Student: The target is the DUF4214 domain-containing protein from the Telluria group.

Target sequence: MSSPIYEIEKLYIELLNRPAESAGLNFWVNEYNKSGGNLAGIAHAIEQSAEFQALYGGHEWTTGTGLMVQVYNNLFGHNPDMQALNTWAVKYIGALVDHTSIADLNIQMADAATGADLVYLNQRVVNALNQQGLNAAAHDAAPVEAHVATDVLLVGVHVEQDAVVF

Starting minibinder: MTFRKILKKEYKKFPLGSIDDVIAMLEAALKEAEEEGLKPEDMSPDDRKLYDAVKNELKIFKRQRKKYQ

Backbone model:
């Protein structure tokens, strides 16, 4: 099983296309532990953030297919081939039917990754942990390193303030 | 009868794999709505958004099919 810090970093990368800042990690680890592991609630709160809405808020996207290309490219650093695009266009239609959120589609796409795409995504998570003074072998660890940078802190505080009750 | 129910029925039948299958599924949903007399002006706002999205995605898939034929 993955550690809370690993899972929360993964959510930031999947949903915000960037690693979490230290303040955001500390906040969400505490919330994760209090909720008994409610990653879906954390993902929902991130989806409500102004940052997520700026990335994927939808009004700049004229089609769901275009949205899926953007999500794919943000996750894996390249555009999908035709088979992947057809797969995710179908899943987008299903999401419209089932009221699946855009954040859930991001997570589903990340969870479906195989081969080089899975390696690339995992390396992004590992790199994020290493940059915060966490080592990659500590996927189950919950380190307590506080880190404050003005720009990172402001983004992290905004996400925490936008969190909604689960 | 709503367009969402029609689309959900067709989506559950959707075979994986080809752009032709996606086009067929979307066309079947639109055809069934027409046969049932379900007019866009009579749809709820949420149902209408879904209907409009399906029509838009169908155009995109047809463009993609032509590009690869």
């Amino acid at each position: 099983m993955s550690s809370p810090i690993y899972e929360i970093e993964k959510l930031y990368i999947e949903l915000l296309n960037r690693p979490a800042e230290s303040a955001g990690l500390n906040f969400w680890v505490n919330e994760y532990n209090k909720s008994g592991g409610n990653l879906a609630g954390i993902a929902h709160a991130i989806e409500q953030s102004a940052e997520f809405q700026a990335l994927y808020g939808g009004h700049e996207w004229t089609t769901g297919t275009g949205l899926m290309v953007q999500v794919y490219n943000n996750l894996f650093g390249h555009n999908p081939d035709m088979q992947a695009l057809n797969t995710w266009a179908v899943k987008y239609i299903g999401a419209l039917v089932d009221h699946t959120s855009i954040a859930d589609l991001n997570i589903q796409m990340a969870d479906a990754a195989t081969g080089a795409d899975l390696v690339y995504l995992n390396q992004r998570v590992v790199n994020a942990l290493n940059q915060q003074g966490l080592n990659a072998a500590a996927h189950d660890a919950a380190p307590v390193e506080a880190h404050v940078a003005t720009d990172v802190l402001l983004v992290g505080v905004h996400v925490e303030q936008d969190a909604v009750v689960f | 009868m709503t367009f969402r129910k029609i689309l959900k029925k067709e989506y559950k039948k959707f075979p994986l794999g080809s752009i032709d299958d996606v086009i067929a599924m979307l066309e079947a949903a639109l055809k069934e709505a027409e046969e049932e007399g379900l007019k866009p002006e009579d749809m709820s706002p949420d149902d209408r958004k879904l209907y409009d999205a399906v029509k838009n995605e169908l155009k995109i898939f047809k463009r993609q099919r032509k590009k690869y034929q």

All structures and binding outcomes here come from computation, not measurement. With this binder as the template, what does L50W do?

Tutor: It is predicted to be harmful. Binder Leu50, in helix 3, rests against target Leu96, and with tryptophan there the binder has no reliable placement. The larger ring may not fit where leucine does.

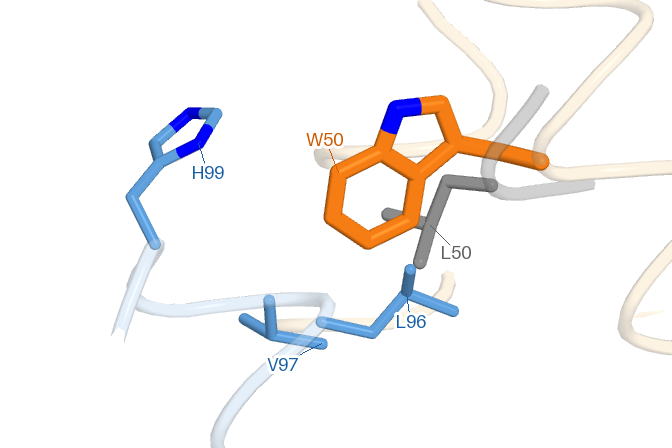
L50W near target Leu96, Val97 and His99, with the old side chain gray, the new one orange and target residues blue. Each close-up shows one of several predicted models, with close polar atoms joined by dashes; some don't hold up in repeat predictions, and the text doesn't count them.

Student: What about R4V with L7Y, in helix 1?

Tutor: A predicted loss. In the template, Arg4 hydrogen-bonds to the backbone of target Leu96 and Val97 and lies against His99, while binder Leu7 meets target Ile93 and Val97. The mutant's pose is uncertain. Valine's side chain cannot form those bonds, and tyrosine is bulkier and more polar than leucine, so either swap could be responsible.

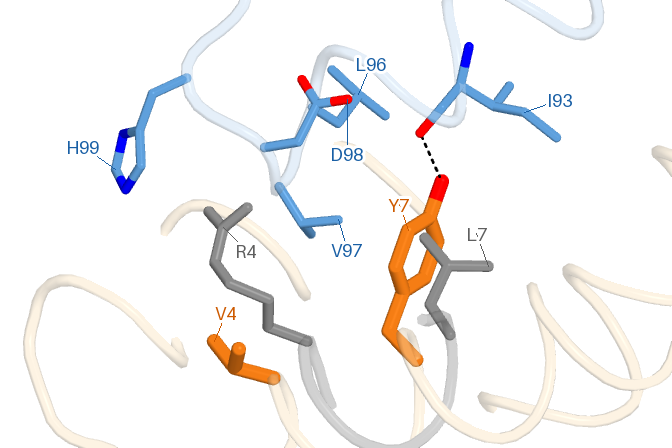
R4V and L7Y beside target Ile93, Leu96, Val97 and His99.

Student: And R4K with P15N?

Tutor: This pair is predicted to impair binding, and no clear pose emerges. Lysine keeps the charge of binder Arg4 but lacks its branched hydrogen-bonding head. Binder Pro15 has no stable target contact, though it may stiffen its loop. The two effects cannot be separated.

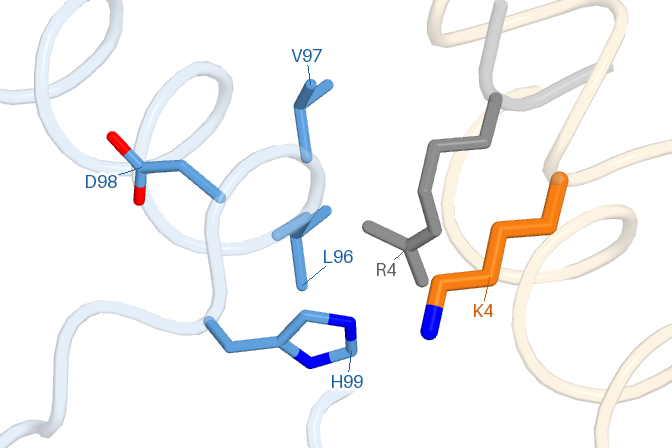
R4K beside target Leu96, Val97 and His99.

Student: How does L7R fare?

Tutor: It brings a large predicted loss, with no dependable bound arrangement. Binder Leu7 sits against the target's nonpolar Ile93 and Val97, where burying a charge is probably costly.

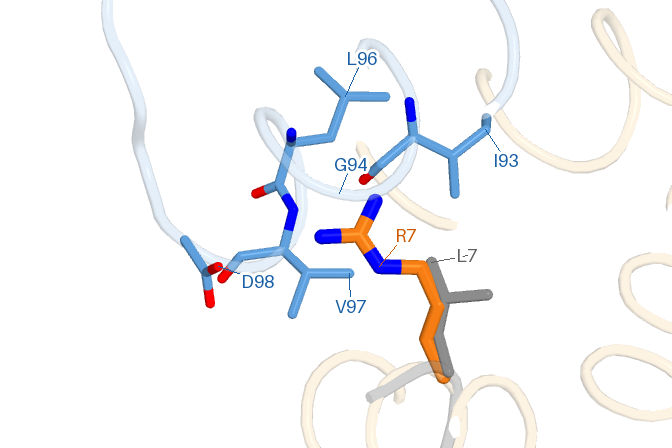
L7R laid onto the template's pose, near target Ile93, Gly94 and Val97.

Student: What happens with Y11W and E57S together?

Tutor: They are predicted to be harmful, and the pose is unresolved. Binder Tyr11, in helix 1, covers target Val90 and Gly94. Binder Glu57, in helix 3, hydrogen-bonds to the backbone of target Gly64 and Thr65 and to the Thr65 side chain. Serine may be too short for those bonds, though this mutant alone cannot assign the loss.

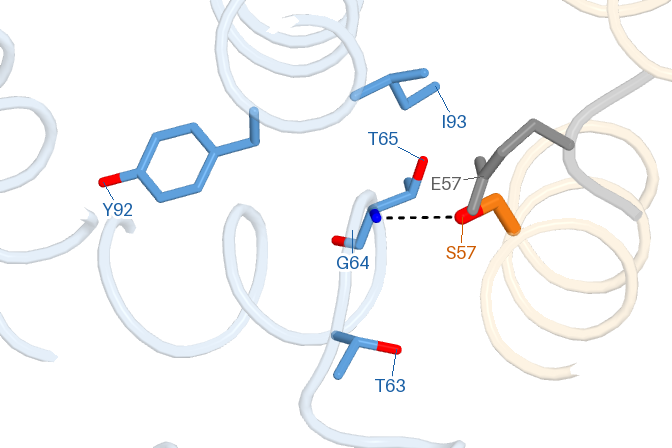
E57S near target Gly64, Thr65, Tyr92 and Ile93.

Student: What does R4Q do by itself?

Tutor: It is predicted to impair binding, leaving the binder without a convincing placement. Glutamine can donate hydrogen bonds, but it is shorter than arginine and neutral. This template seems to need arginine's reach or charge at target Leu96 and Val97, where a helix ends and backbone carbonyls tend to be exposed.

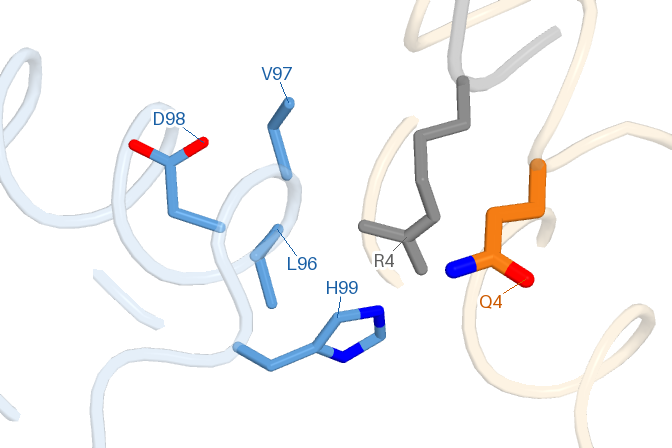
R4Q beside target Leu96, Val97 and His99.

Student: And Y11W alone?

Tutor: That is predicted to be harmless, with no real gain, so the template stays. Tryptophan keeps the contacts with target Val90 and Gly94 and adds Ile93. Either aromatic ring apparently fits, which points to E57S as the likelier problem in the earlier pair.

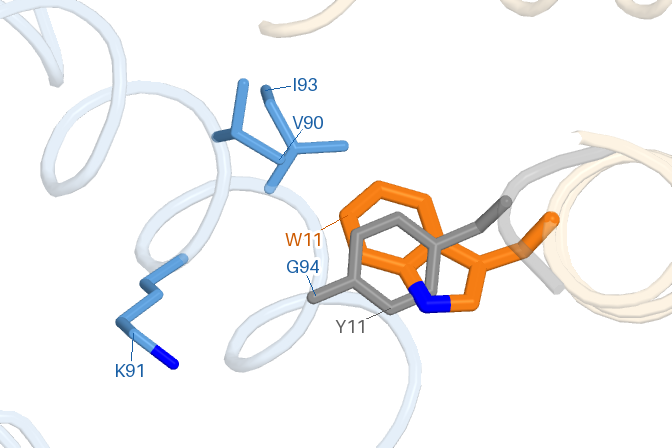
Y11W near target Val90, Ile93 and Gly94.

Student: What about L26K with L50N?

Tutor: The result is a predicted loss and an uncertain pose. Binder Leu26, in helix 2, touches target Ile93, and binder Leu50 touches target Leu96. Both swaps put polar groups opposite greasy side chains, a plausible mismatch, but their shares are unknown.

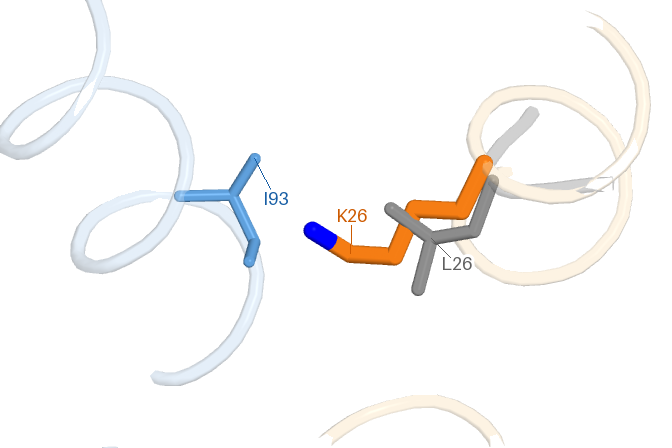
L26K laid onto the template's pose, beside target Ile93.

Student: How does Q64L, in helix 3, do?

Tutor: It is predicted to be helpful, and this mutant becomes the template. Glutamine touches target Met82, while leucine reaches both Met82 and Leu85, a nonpolar patch it probably suits better. Elsewhere, binder Ile19 gains a backbone hydrogen bond to target Asn86, and binder Met25 meets target Ile93.

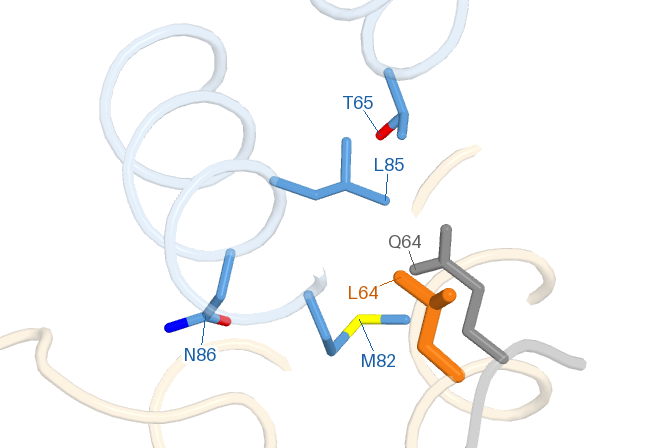
Q64L among target Thr65, Met82, Leu85 and Asn86.

Student: What do I60T and F61L do in that same helix?

Tutor: Together they give a large predicted gain, and both join the template. Binder Ile60 lies against target Thr65, whereas threonine only grazes Thr63 and Gly66. Binder Phe61 contacts target Ala89 and Ile93, whereas leucine takes up Thr65.

The binder also shifts, bringing its Ile19, Val22 and Ala53 against target Leu85, Ile93 and Leu96, respectively, while its Glu57 loses touch with target Gly64 and Ile93. Smaller side chains may let the helices settle more favorably, but neither swap can take the credit alone.

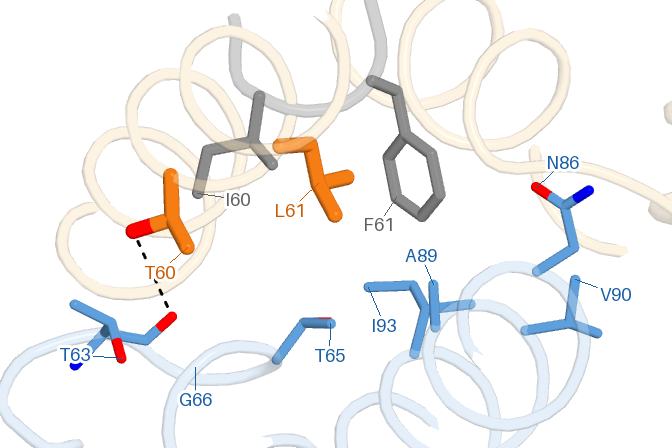
I60T and F61L near target Thr63, Thr65, Gly66, Ala89 and Ile93.

Student: What about V54F with E57N?

Tutor: They are predicted to impair binding severely. Binder Val54, in helix 3, only brushes target Leu96, while phenylalanine engages Ile93, Leu96 and Val97. Binder Asn57 keeps the hydrogen bonds to target Thr65 but loses glutamate's packing against Thr65 and Tyr92.

The pose moves, and despite some new contacts, binder Arg4 loses its bond to target Val97 and its packing against His99, and binder Met25 leaves target Ile93. The ring may act as a wedge, or the shorter asparagine may pull the binder out of position.

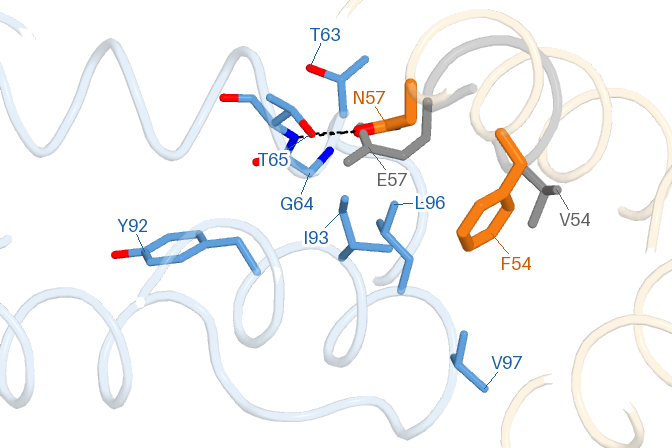
V54F and E57N near target Thr65, Tyr92, Ile93, Leu96 and Val97.

Student: And M25D with E57M?

Tutor: A large predicted loss, with no trustworthy pose. Aspartate in helix 2 would put a charge where binder Met25 meets target Ile93, and methionine cannot reproduce the hydrogen bonds from binder Glu57 to target Thr65. Either or both could matter.

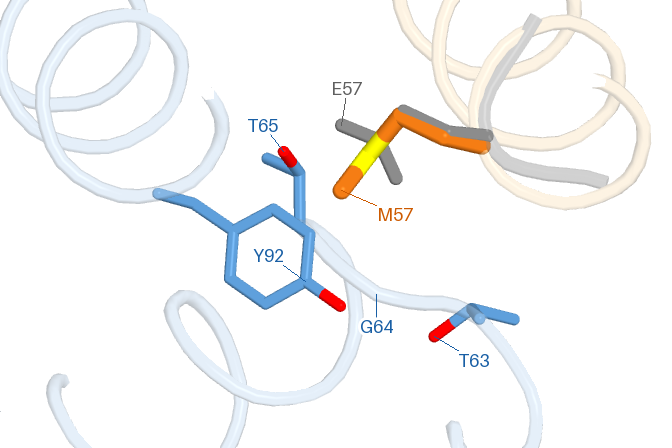
E57M laid onto the template's pose, near target Gly64, Thr65 and Tyr92.

Student: What does K8R do in helix 1?

Tutor: Predicted binding is essentially unchanged, so the template keeps Lys8. Arginine retains lysine's contact with target Val97 and adds a hydrogen bond to its backbone. That bond may merely replace one with water.

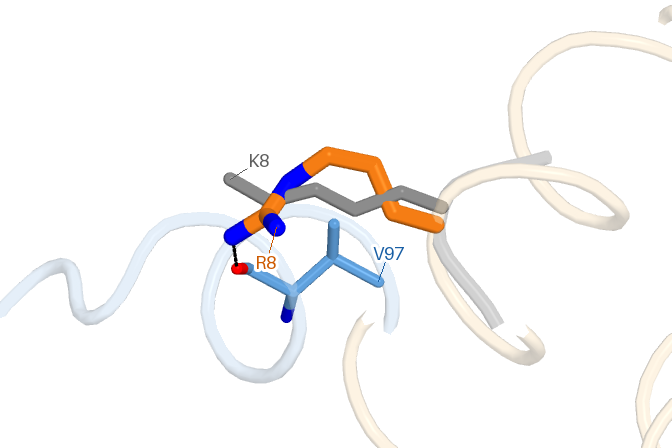
K8R beside target Val97.

Student: How about the loop swaps G17A and S18T?

Tutor: They are predicted to be harmless, and are not carried forward. Binder Gly17 and Ser18 only skim target Asn86 and Val90. Alanine does the same, while threonine sits more firmly against Asn86. Binder Ala53 loses contact with target Leu96, so the small changes may cancel.

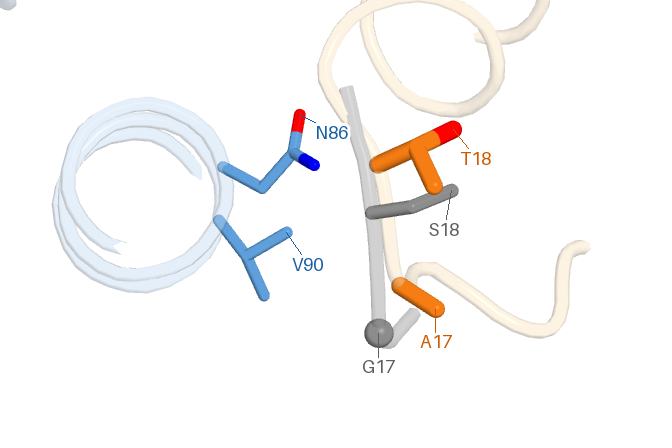
G17A and S18T near target Asn86 and Val90.

Student: What happens with R4G and Y68R?

Tutor: This mutant is predicted to be very harmful, and cannot be placed reliably. Glycine removes the side chain through which binder Arg4 bonds to target Val97 and His99. Binder Tyr68, ending helix 3, bonds to the backbone of target Pro80 and nestles among Pro80, Asp81, Met82 and Leu85, where a flexible, charged arginine may fit poorly. Both ends of the interface could be weakened.

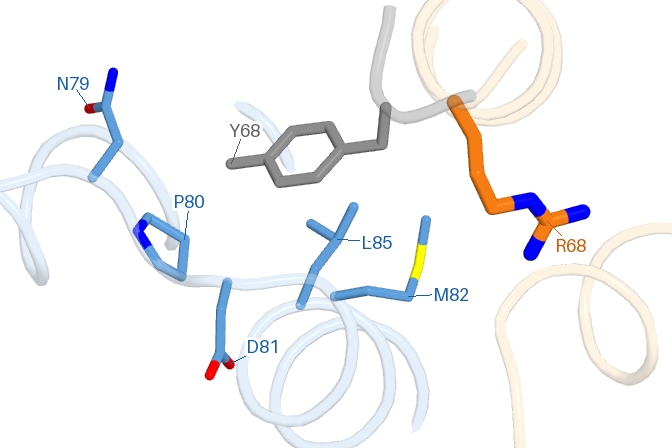
Y68R laid onto the template's pose, near target Pro80, Asp81, Met82 and Leu85.

Student: And K67A?

Tutor: It is predicted to be neutral, and the template stays. Neither lysine nor alanine at this helix 3 position makes a lasting target contact, which probably explains the tolerance.

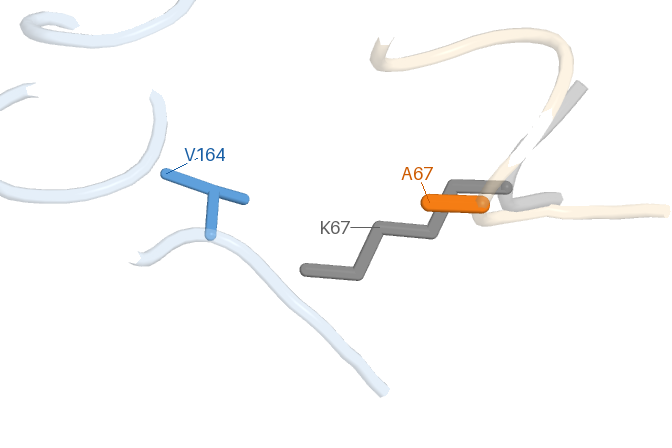
K67A shown with target Val164.

Student: What about R4K with A53K?

Tutor: The pair is predicted to be harmless, and is not adopted. Binder Lys4 loses the bond to target Val97 but still bonds to and lies against His99. Binder Lys53, in helix 3, touches target Leu96 as alanine does, presumably through its nonpolar stem. So lysine can serve at position 4 here, and the earlier loss with R4K may reflect its partner swap or the different template.

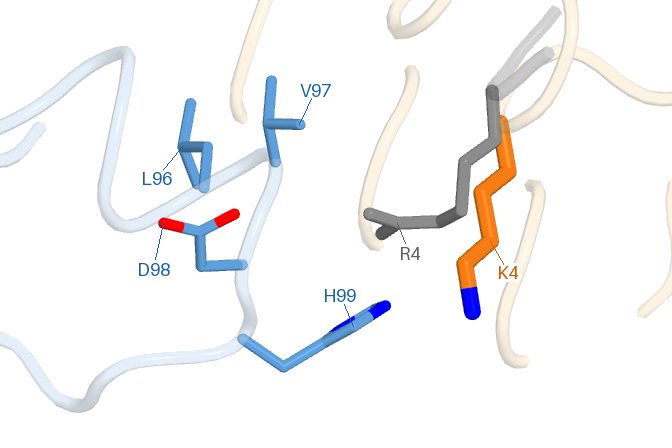
R4K near target Leu96, Val97 and His99.

Student: Which design comes out best overall?

Tutor: The template carrying I60T, F61L and Q64L. These swaps together are predicted to improve binding greatly over the start, and the interface is modelled with confidence.

Final sequence: MTFRKILKKEYKKFPLGSIDDVIAMLEAALKEAEEEGLKPEDMSPDDRKLYDAVKNELKTLKRLRKKYQ

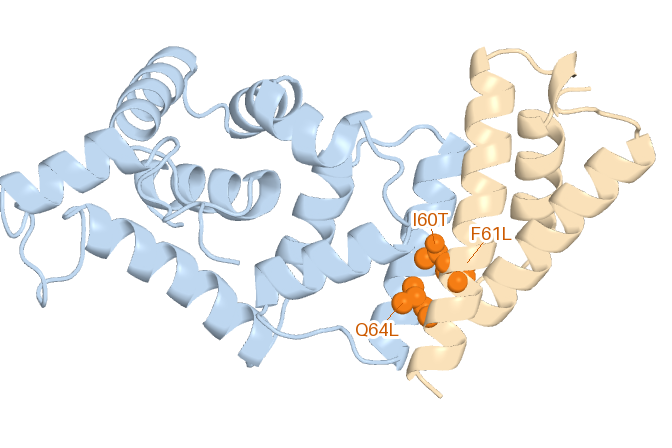
The whole final complex, with the target pale blue, the binder pale orange and side chains that differ from the start as orange spheres.

Student: So what does this target want from a binder?

Tutor: The predictions favor nonpolar cover for the target helix bearing Val90, Ile93, Leu96 and Val97. Binder Leu7, Val22, Met25, Leu26 and Leu50 supply it, along with an aromatic ring at position 11. Toward target Thr65 and Leu85, they favor leucine at binder position 64 and the compact pairing of Thr60 and Leu61.

Hydrogen bonds frame that surface. The favored binder residues are a long, positive side chain at position 4 for target Val97 and His99, glutamate at 57 for target Thr65, and tyrosine at 68 for the target loop around Pro80, although the evidence for 57 and 68 comes from paired swaps.

The predictions argue against arginine at binder position 7, tryptophan at 50 and glutamine at 4. Less directly, they disfavor polar or charged residues at 25, 26 and 50, and a bulky ring at 54. Extra contacts alone, as at positions 8 and 11, need not bring a predicted gain.